The binder covered a largely helical face of the ribonuclease VapC1 from Mycobacterium tuberculosis, where exposed tyrosines and aliphatic side chains lay among charged residues, bordered by a strand and loops.

Target sequence: MDECVVDAAAVVDALAGKGASAIVLRGLLKESISNAPHLLDAEVGHALRRAVLSDEISEEQARAALDALPYLIDNRYPHSPRLIEYTWQLRHNVTFYDALYVALATALDVPLLTGDSRLAAAPGLPCEIKLVR

Starting nanobody (VHH): QVQLQESGGGLVQPGGSLRLSCAASGDTFSKNIMGWYRQAPGHQRELVAVKFRGPRTIYTESVKGRFTISRDNARKMVYLQMNSLKPEDTAVYYCNALILSASRLRVEEYDYWGQGTQVTVSS

Predicted complex (target, then binder):
């Protein structure tokens, strides 16, 4: 896998996770060109906030993850009218937030790297899904 | 620079079929995201079908099962097979080529459009 789109759950796991999936995700991201819509940064920040408030991670871990985030993901894409058009066409398959990552992966012709098994099982998606749990 | 020329539009009765063709110029055809869009009077241009660089396609809901987009990279052609045509399909149909260019500094999108071909569906 030379290039991928990555979703927020996979990025949070790579940045702050402790299990085998985190090790795999860090390795995959190190060896590939990673892409995401700008939405990624807000979603990662939200997930880290939730994890701190629920005592799943420390404030220090969340700060370290936020500091690393700009360097983990190589390319960020604006939510251009064209990307939104592609995303909208997927509204019957997945949520709009998920569709944004799927549409980007489809447009770039690269797999979507995710930890979400529900997304990986969704029918009718126009991109390849690579599930890492 | 990409130039696009559509053909195959015309007048057809409801239930009929048409095949639109788009001839593309340029050396990057296989890397282009090719699409068909349409615009009816008083409406915004809307996506009809997109053929991505790989095998993937997207269709607007109202044409699924009736329209098929295809491409021939060797001939630099994109086609739209339109079956079971309805009066609501009446519009000018535009061929589109989208080129995505990514660098360390920015991501750029380059759009190219044809002049359009009229499709009219009426009894």
């Amino acid at each position: 896998m030379d290039e991928c789109v990555v979703d927020a759950a996979a990025v949070v796991d790579a940045l702050a996770g402790k299990g085998a999936s985190a090790i795999v995700l860090r390795g995959l991201l190190k060896e590939s060109i990673s892409n995401a819509p700008h939405l990624l940064d807000a979603e990662v920040g939200h997930a880290l906030r939730r994890a701190v408030l629920s005592d799943e991670i420390s404030e220090e871990q969340a700060r370290a993850a936020l500091d690393a985030l700009p360097y983990l993901i190589d390319n960020r894409y604006p939510h251009s009218p064209r990307l939104i058009e592609y995303t909208w066409q997927l509204r019957h398959n997945v949520t709009f937030y998920d569709a944004l990552y799927v549409a980007l992966a489809t447009a770039l012709d690269v797999p979507l790297l995710t930890g979400d098994s529900r997304l990986a099982a969704a029918p009718g998606l126009p991109c390849e899904i690579k599930l890492v749990r | 620079q990409v130039q696009l020329q559509e053909s195959g539009g015309g007048l057809v009765q409801p239930g009929g079929s048409l095949r639109l063709s788009c001839a593309a110029s340029g050396d990057t055809f296989s890397k282009n995201i090719m699409g068909w869009y349409r615009q009816a009077p008083g409406h915004q241009r809307e996506l009809v079908a997109v053929k991505f660089r790989g095998p993937r396609t997207i269709y607007t809901e109202s044409v699924k099962g009736r329209f098929t987009i295809s491409r021939d990279n060797a001939r630099k052609m994109v086609y739209l097979q339109m079956n079971s045509l309805k009066p609501e399909d009446t519009a000018v149909y535009y061929c589109n080529a989208l080129i995505l260019s990514a660098s360390r500094l920015r991501v750029e999108e380059y759009d190219y459009w044809g002049q359009g071909t009229q499709v009219t569906v009426s009894s």

Both chains are numbered sequentially, without an antibody numbering scheme. All structures and effects on binding described here were computed by a model, and none was measured at the bench.

## Design 1: F52D+I58E

In CDR2, F52 rested against target Y86, T106 and A107, and I58 against target Y86 and Q89. With both made acidic, predicted affinity was far lower. No reliable pose emerged, plausibly because carboxylates are costly to bury against a largely nonpolar patch.

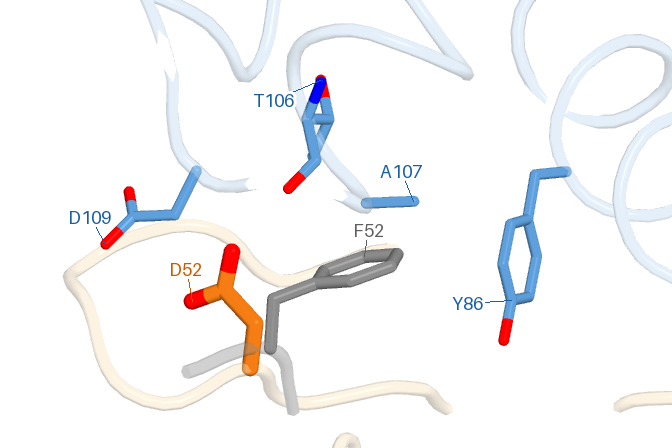
F52D laid onto the earlier pose, with the old side chain gray, the new one orange, and target Y86, T106, A107 and D109 blue. In every panel, a dashed line is a polar contact in that particular model; the text goes by what most predictions agree on, which may be fewer bonds.

## Design 2: R56L+I58F

R56 in CDR2 lay against target P126 and hydrogen-bonded to its backbone, while I58 covered target Y86 and Q89. This pair was predicted to bind far worse, and the model could not place it with confidence. Leucine cannot make that hydrogen bond, and a rigid ring may have fitted poorly at 58.

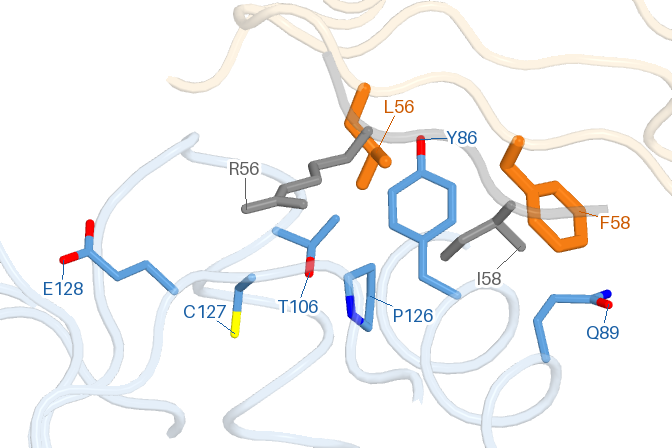
R56L+I58F with target Y86, Q89, T106 and P126.

## Design 3: R56M+N96R

R56 contacted target P126, and N96 in CDR3 hydrogen-bonded to target R82. Predicted binding was greatly reduced, leaving no dependable pose. An arginine at 96 may have repelled target R82, although its effect was not separated from that of R56M.

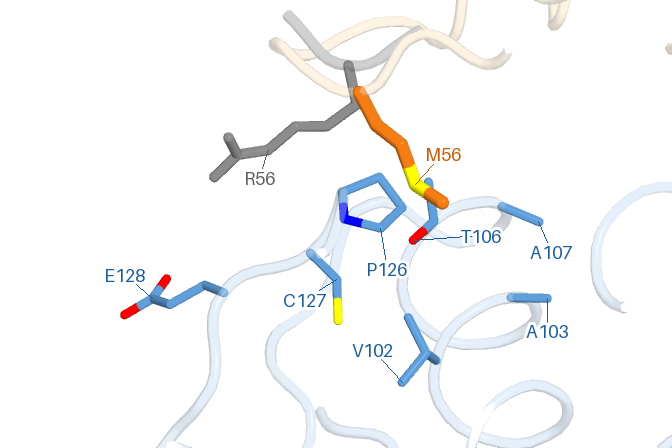
R56M laid onto the earlier pose, near target T106, P126 and E128.

## Design 4: I33Y+F52I+R53Y

All three original residues met target A107: I33 from CDR1, F52 alongside its other contacts, and R53 from CDR2 through a hydrogen bond to the backbone. The design underperformed badly in silico and had no trustworthy pose. Two new tyrosines might have crowded this helix end, while position 52 lost its flat ring.

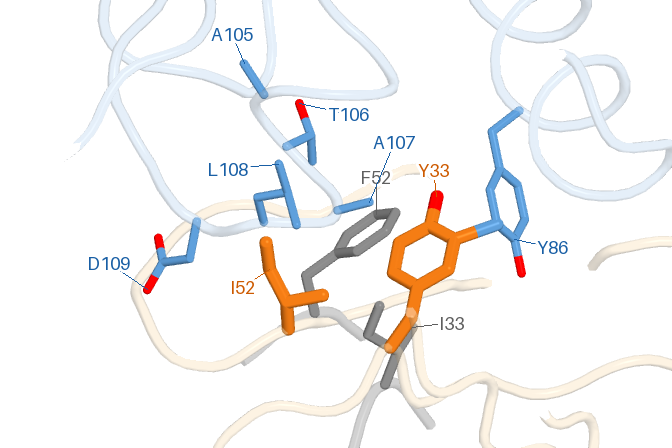
I33Y+F52I with target Y86, T106, A107 and L108.

## Design 5: I58M+L98F+L100A

I58 touched target Y86 and Q89. In CDR3, L98 lay against target R82 and Y86, and L100 grazed target A107 and L108. Predicted affinity was much higher, and this replaced the starting sequence as the working design.

M58 additionally reached target L90, F98 kept the leucine's partners, and A100 made only faint contacts. Binder D111 and W113 settled against target R82, though binder G54 and N96 lost hydrogen bonds. Methionine's flexible reach and an aromatic face beside arginine and tyrosine may both have helped.

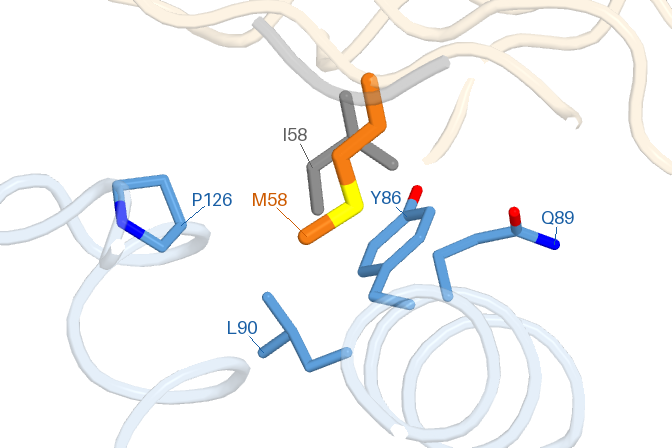
I58M with target Y86, Q89, L90 and P126.

## Design 6: S101N+D111A

In CDR3, S101 brushed target Y77, and D111 formed a salt bridge with target R82. The variant was predicted to bind far worse than the working design and gave no reliable pose. Loss of the salt bridge seemed the likelier cause, though S101N could have contributed.

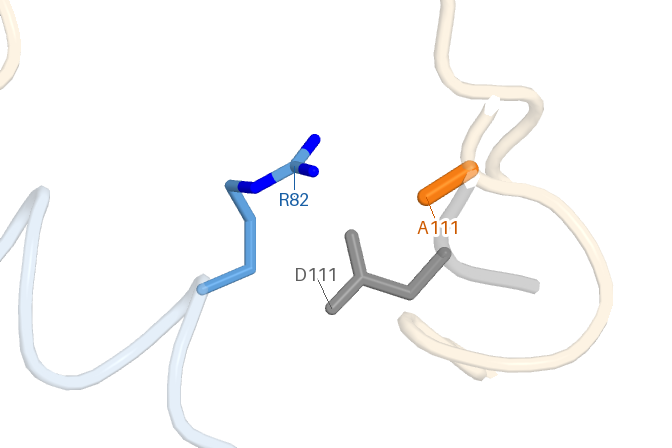
D111A with target R82.

## Design 7: A102L+E109H

CDR3 residue A102 touched target N75, while E109 lay against target P78 and hydrogen-bonded to target S80. Predicted binding was reduced. L102 met target L108 instead, and H109 only skimmed target Y77, suggesting that the new hydrophobic contact did not repay those lost.

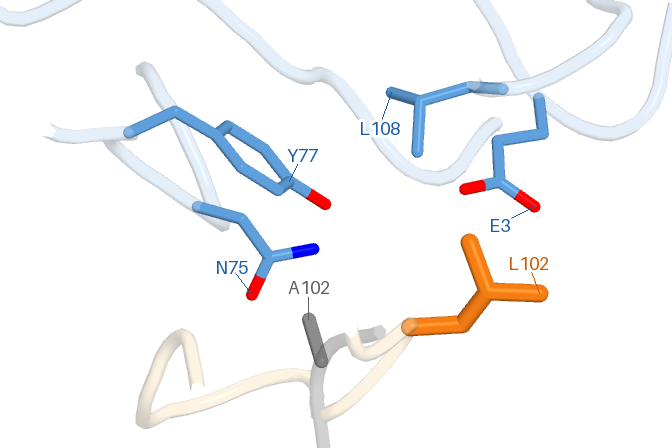
A102L with target N75, Y77 and L108.

## Design 8: R53V+V107W

R53 by now only grazed target residues 107 to 109, and V107 in CDR3 rested on target Y77. The pair underperformed in silico. V53 had no stable partner, whereas W107 covered target Y77 and P78. These contacts did not clearly explain the decline.

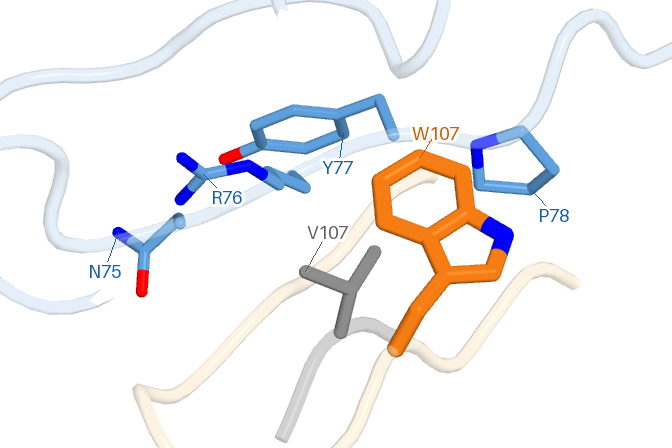
V107W with target N75, R76, Y77 and P78.

## Design 9: R56A+S101G

R56 still bonded to the backbone of target P126, and S101 lightly touched target Y77. Predicted binding improved, and both replacements were kept.

The pose shifted, with A56 grazing target Y86 and T106 and the G101 backbone hydrogen-bonding to target N75 and Y77. Binder L47 and M58 gained contact with target R82, while binder L47 and V50 left target Y86. Glycine may have let CDR3 approach the target strand more closely.

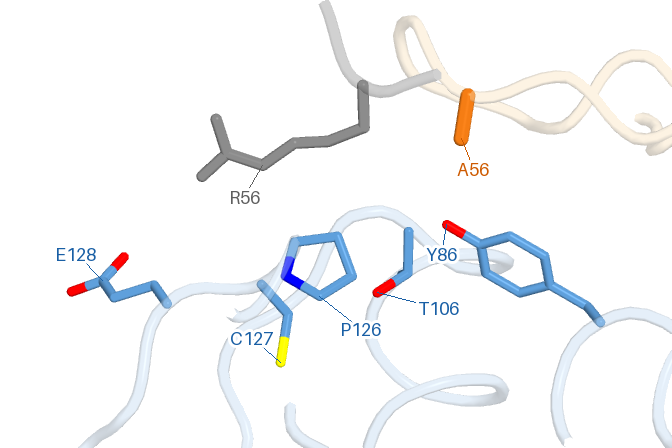
R56A with target Y86, T106 and P126.

## Design 10: A56G+F98I

A56 made only light contacts, while F98 now lay against target Y77 and R82. Predicted affinity was lower. In a shifted pose, G56 skimmed target P126, and I98 retained target R82 but lost target Y77. A smaller, branched side chain probably covered this surface less well than a ring.

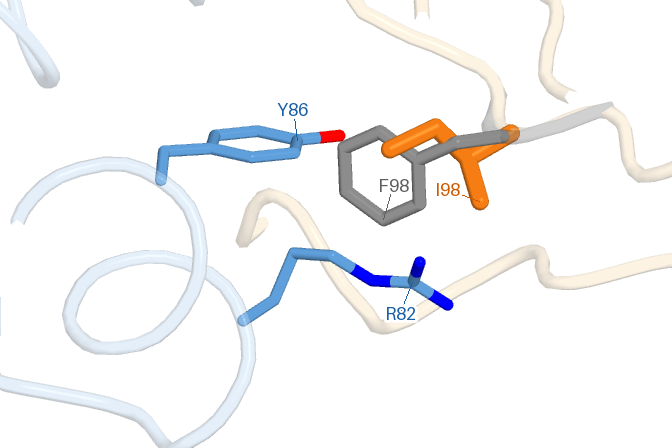
F98I with target R82 and Y86, the old binder laid onto the new pose.

## Design 11: V50Y+A100G

V50 in CDR2 just reached target R82, and A100 sat against target Y77. Predicted binding was sharply reduced. Y50 pressed against target R82, G100 nearly lost its partner, and a salt bridge from binder R104 to target D74 disappeared. Extra bulk at 50 or a second consecutive glycine may have disturbed CDR3.

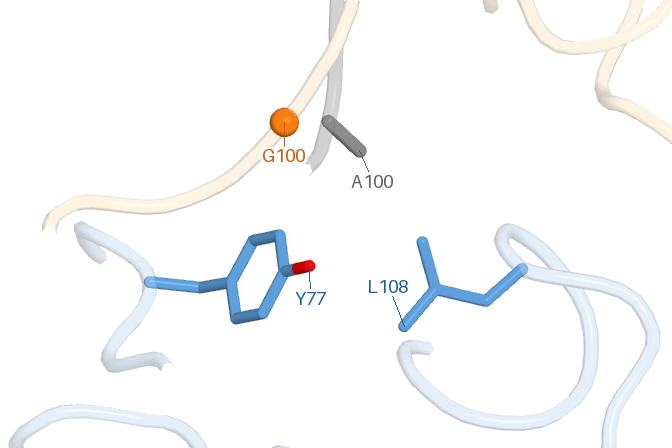
A100G with target Y77 and L108.

## Design 12: G101F+A102Y

The G101 backbone bonded to target N75 and Y77, and A102 brushed target N75. This design was predicted to bind much worse. Y102 contacted both target residues and hydrogen-bonded to the tyrosine, but F101 held no lasting contact, and binder Y37 lost its bond to target R82. Adjacent rings may have kept the loop backbone off the strand.

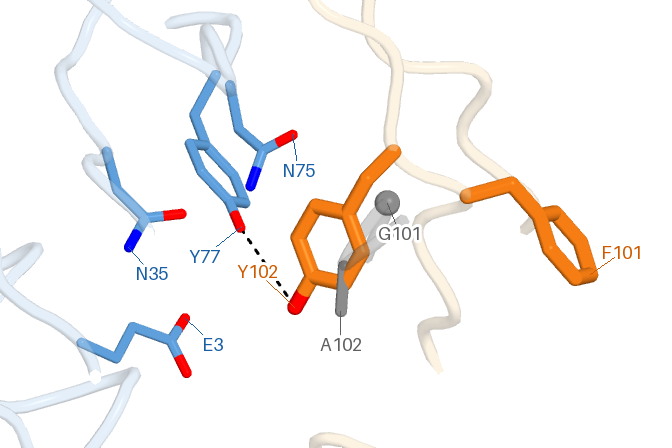
G101F+A102Y with target N75 and Y77, the old binder laid onto the new pose.

## Design 13: M58I+G101S

M58 spanned target R82, E85, Y86 and Q89, and G101 bonded to the target strand. Restoring both starting residues lowered predicted affinity. I58 missed target Q89, as did the backbone of binder Y59, and S101 bonded only to target N75. Either set of losses could have been responsible.

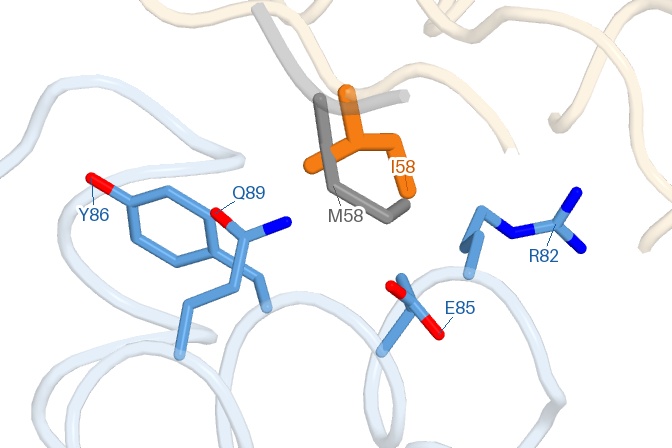
M58I with target R82, E85, Y86 and Q89.

## Design 14: L105G+Y110E

Neither L105 nor Y110, both in CDR3, touched the target consistently. The pair outperformed the working design in silico and was carried forward.

G105 grazed target N75, and E110 remained out of contact. The pose shifted, however, returning binder L47 and V50 to target Y86. The benefit was probably indirect, perhaps through a change in loop shape.

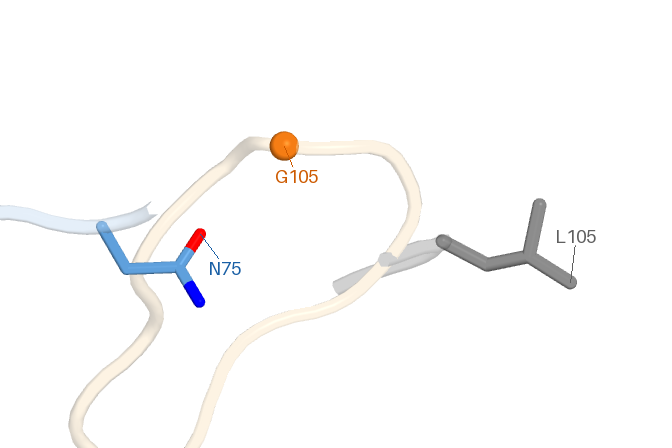
L105G with target N75, the old binder laid onto the new pose.

## Design 15: M58L+G105T

M58 again touched target Y86, Q89 and L90, and G105 lay near target N75. Predicted binding was reduced. As the pose moved, L58 met target R82, E85 and Y86, T105 skimmed target D74, and binder L47 and V50 left target Y86. Like isoleucine, leucine may have lacked methionine's reach.

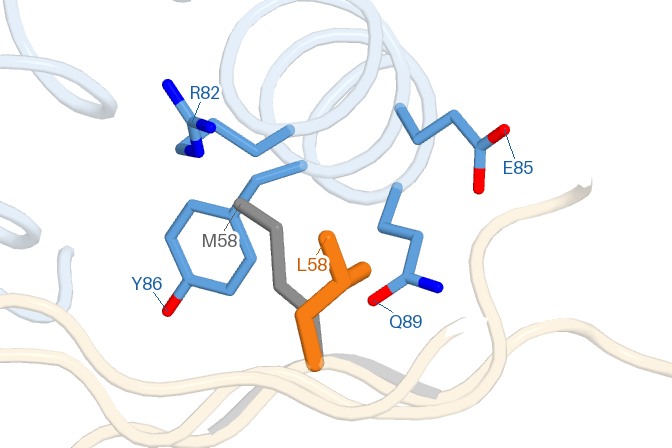
M58L with target R82, E85, Y86 and Q89, the old binder laid onto the new pose.

## Design 16: N32Y+S103E

N32 in CDR1 and S103 in CDR3 had no regular target partners. Predicted affinity was higher, and this became the working design.

Y32 stayed off the target, but E103 lay against target H38, hydrogen-bonded to it, and paired backbone to backbone with target R76. This new anchor may have outweighed the loss of contacts from binder Y37 and V107, although an indirect effect of Y32 remained possible.

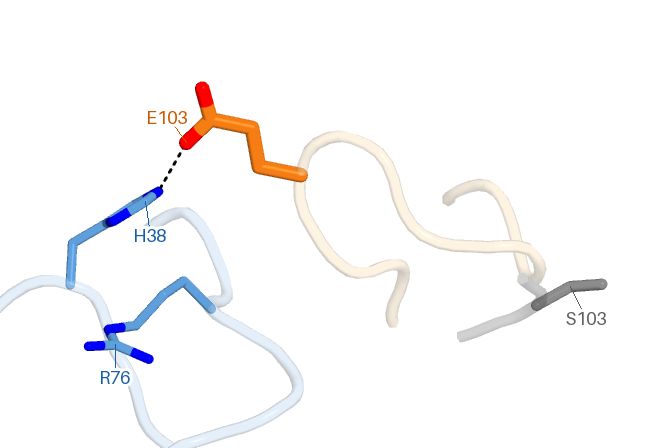
S103E with target H38 and R76, the old binder laid onto the new pose.

## Design 17: F98W+G101Q

F98 rested on target R82 and Y86, while G101 now only brushed target Y77 and P78. Predicted binding was essentially unchanged, and the pair was not kept. W98 held the same partners and Q101 grazed target Y77. New packing by binder Y37 and V107 may have offset losses that included the bond from E103 to target H38.

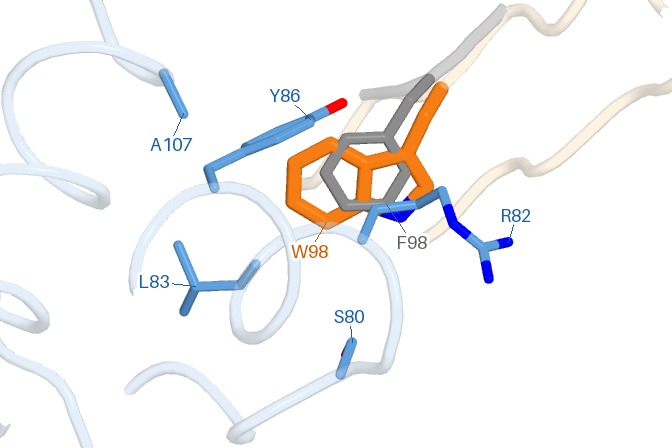
F98W with target S80, R82, L83 and Y86.

## Design 18: R53T+A56P+G101E

R53 bonded to the backbone of target L108, A56 touched target P126, and G101 made only light contacts. Predicted affinity was about the same, so the working design stayed. T53 skimmed target D109, P56 met target T106 and P126, and E101 had no stable partner. Added packing perhaps balanced the departure of binder E103 from target H38.

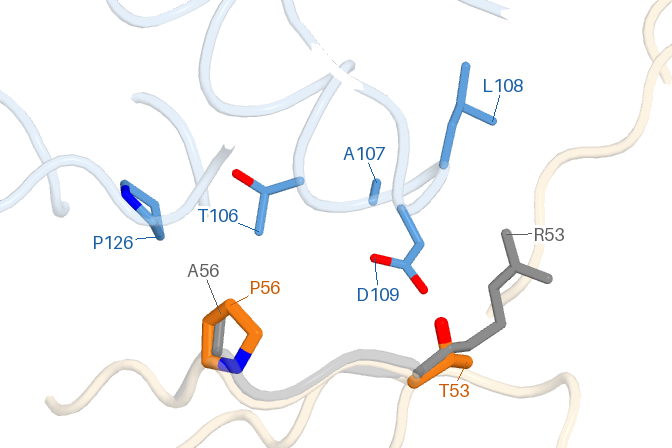
R53T+A56P with target T106, L108, D109 and P126.

## What the predictions favored

Design 16 was the best overall, with far higher predicted affinity than the start and a confidently modelled interface. It carried N32Y+R56A+I58M+L98F+L100A+S101G+S103E+L105G+Y110E.

Final sequence: QVQLQESGGGLVQPGGSLRLSCAASGDTFSKYIMGWYRQAPGHQRELVAVKFRGPATMYTESVKGRFTISRDNARKMVYLQMNSLKPEDTAVYYCNAFIAGAERGRVEEEDYWGQGTQVTVSS

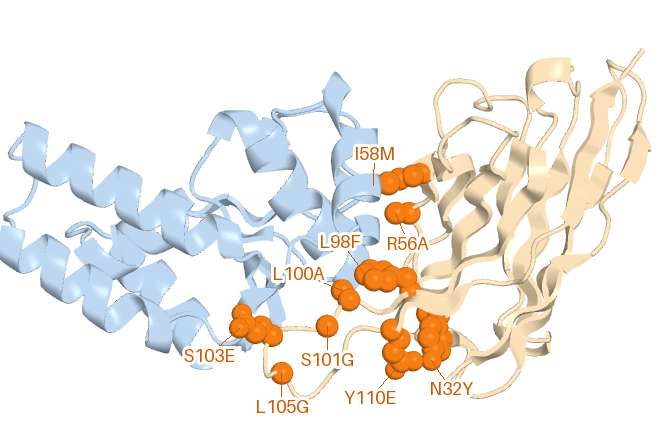
The final complex, with the target pale blue, the binder pale orange and the replaced side chains as orange spheres.

Every design combined replacements, so preferences at single positions were inferred. The predictions favored hydrophobic cover over target Y86 and its neighbours from binder I33, L47, V50 and F52, with flexible methionine at 58 and an aromatic ring at 98. They also favored acidic side chains at binder 111, 109 and 103, facing target R82, S80 and H38 respectively.

Compact residues suited binder positions 56, 100, 102 and 105. Glycine was favored at 101 while its backbone bonded to the target strand, but glutamine and glutamate were tolerated later. The changes to avoid, judging by the designs that underperformed in silico, were acids at binder 52 and 58, branched or aromatic substitutes for M58, arginine at 96, loss of the acids at 109 or 111, and bulky rings at 33, 50, 101 or 102.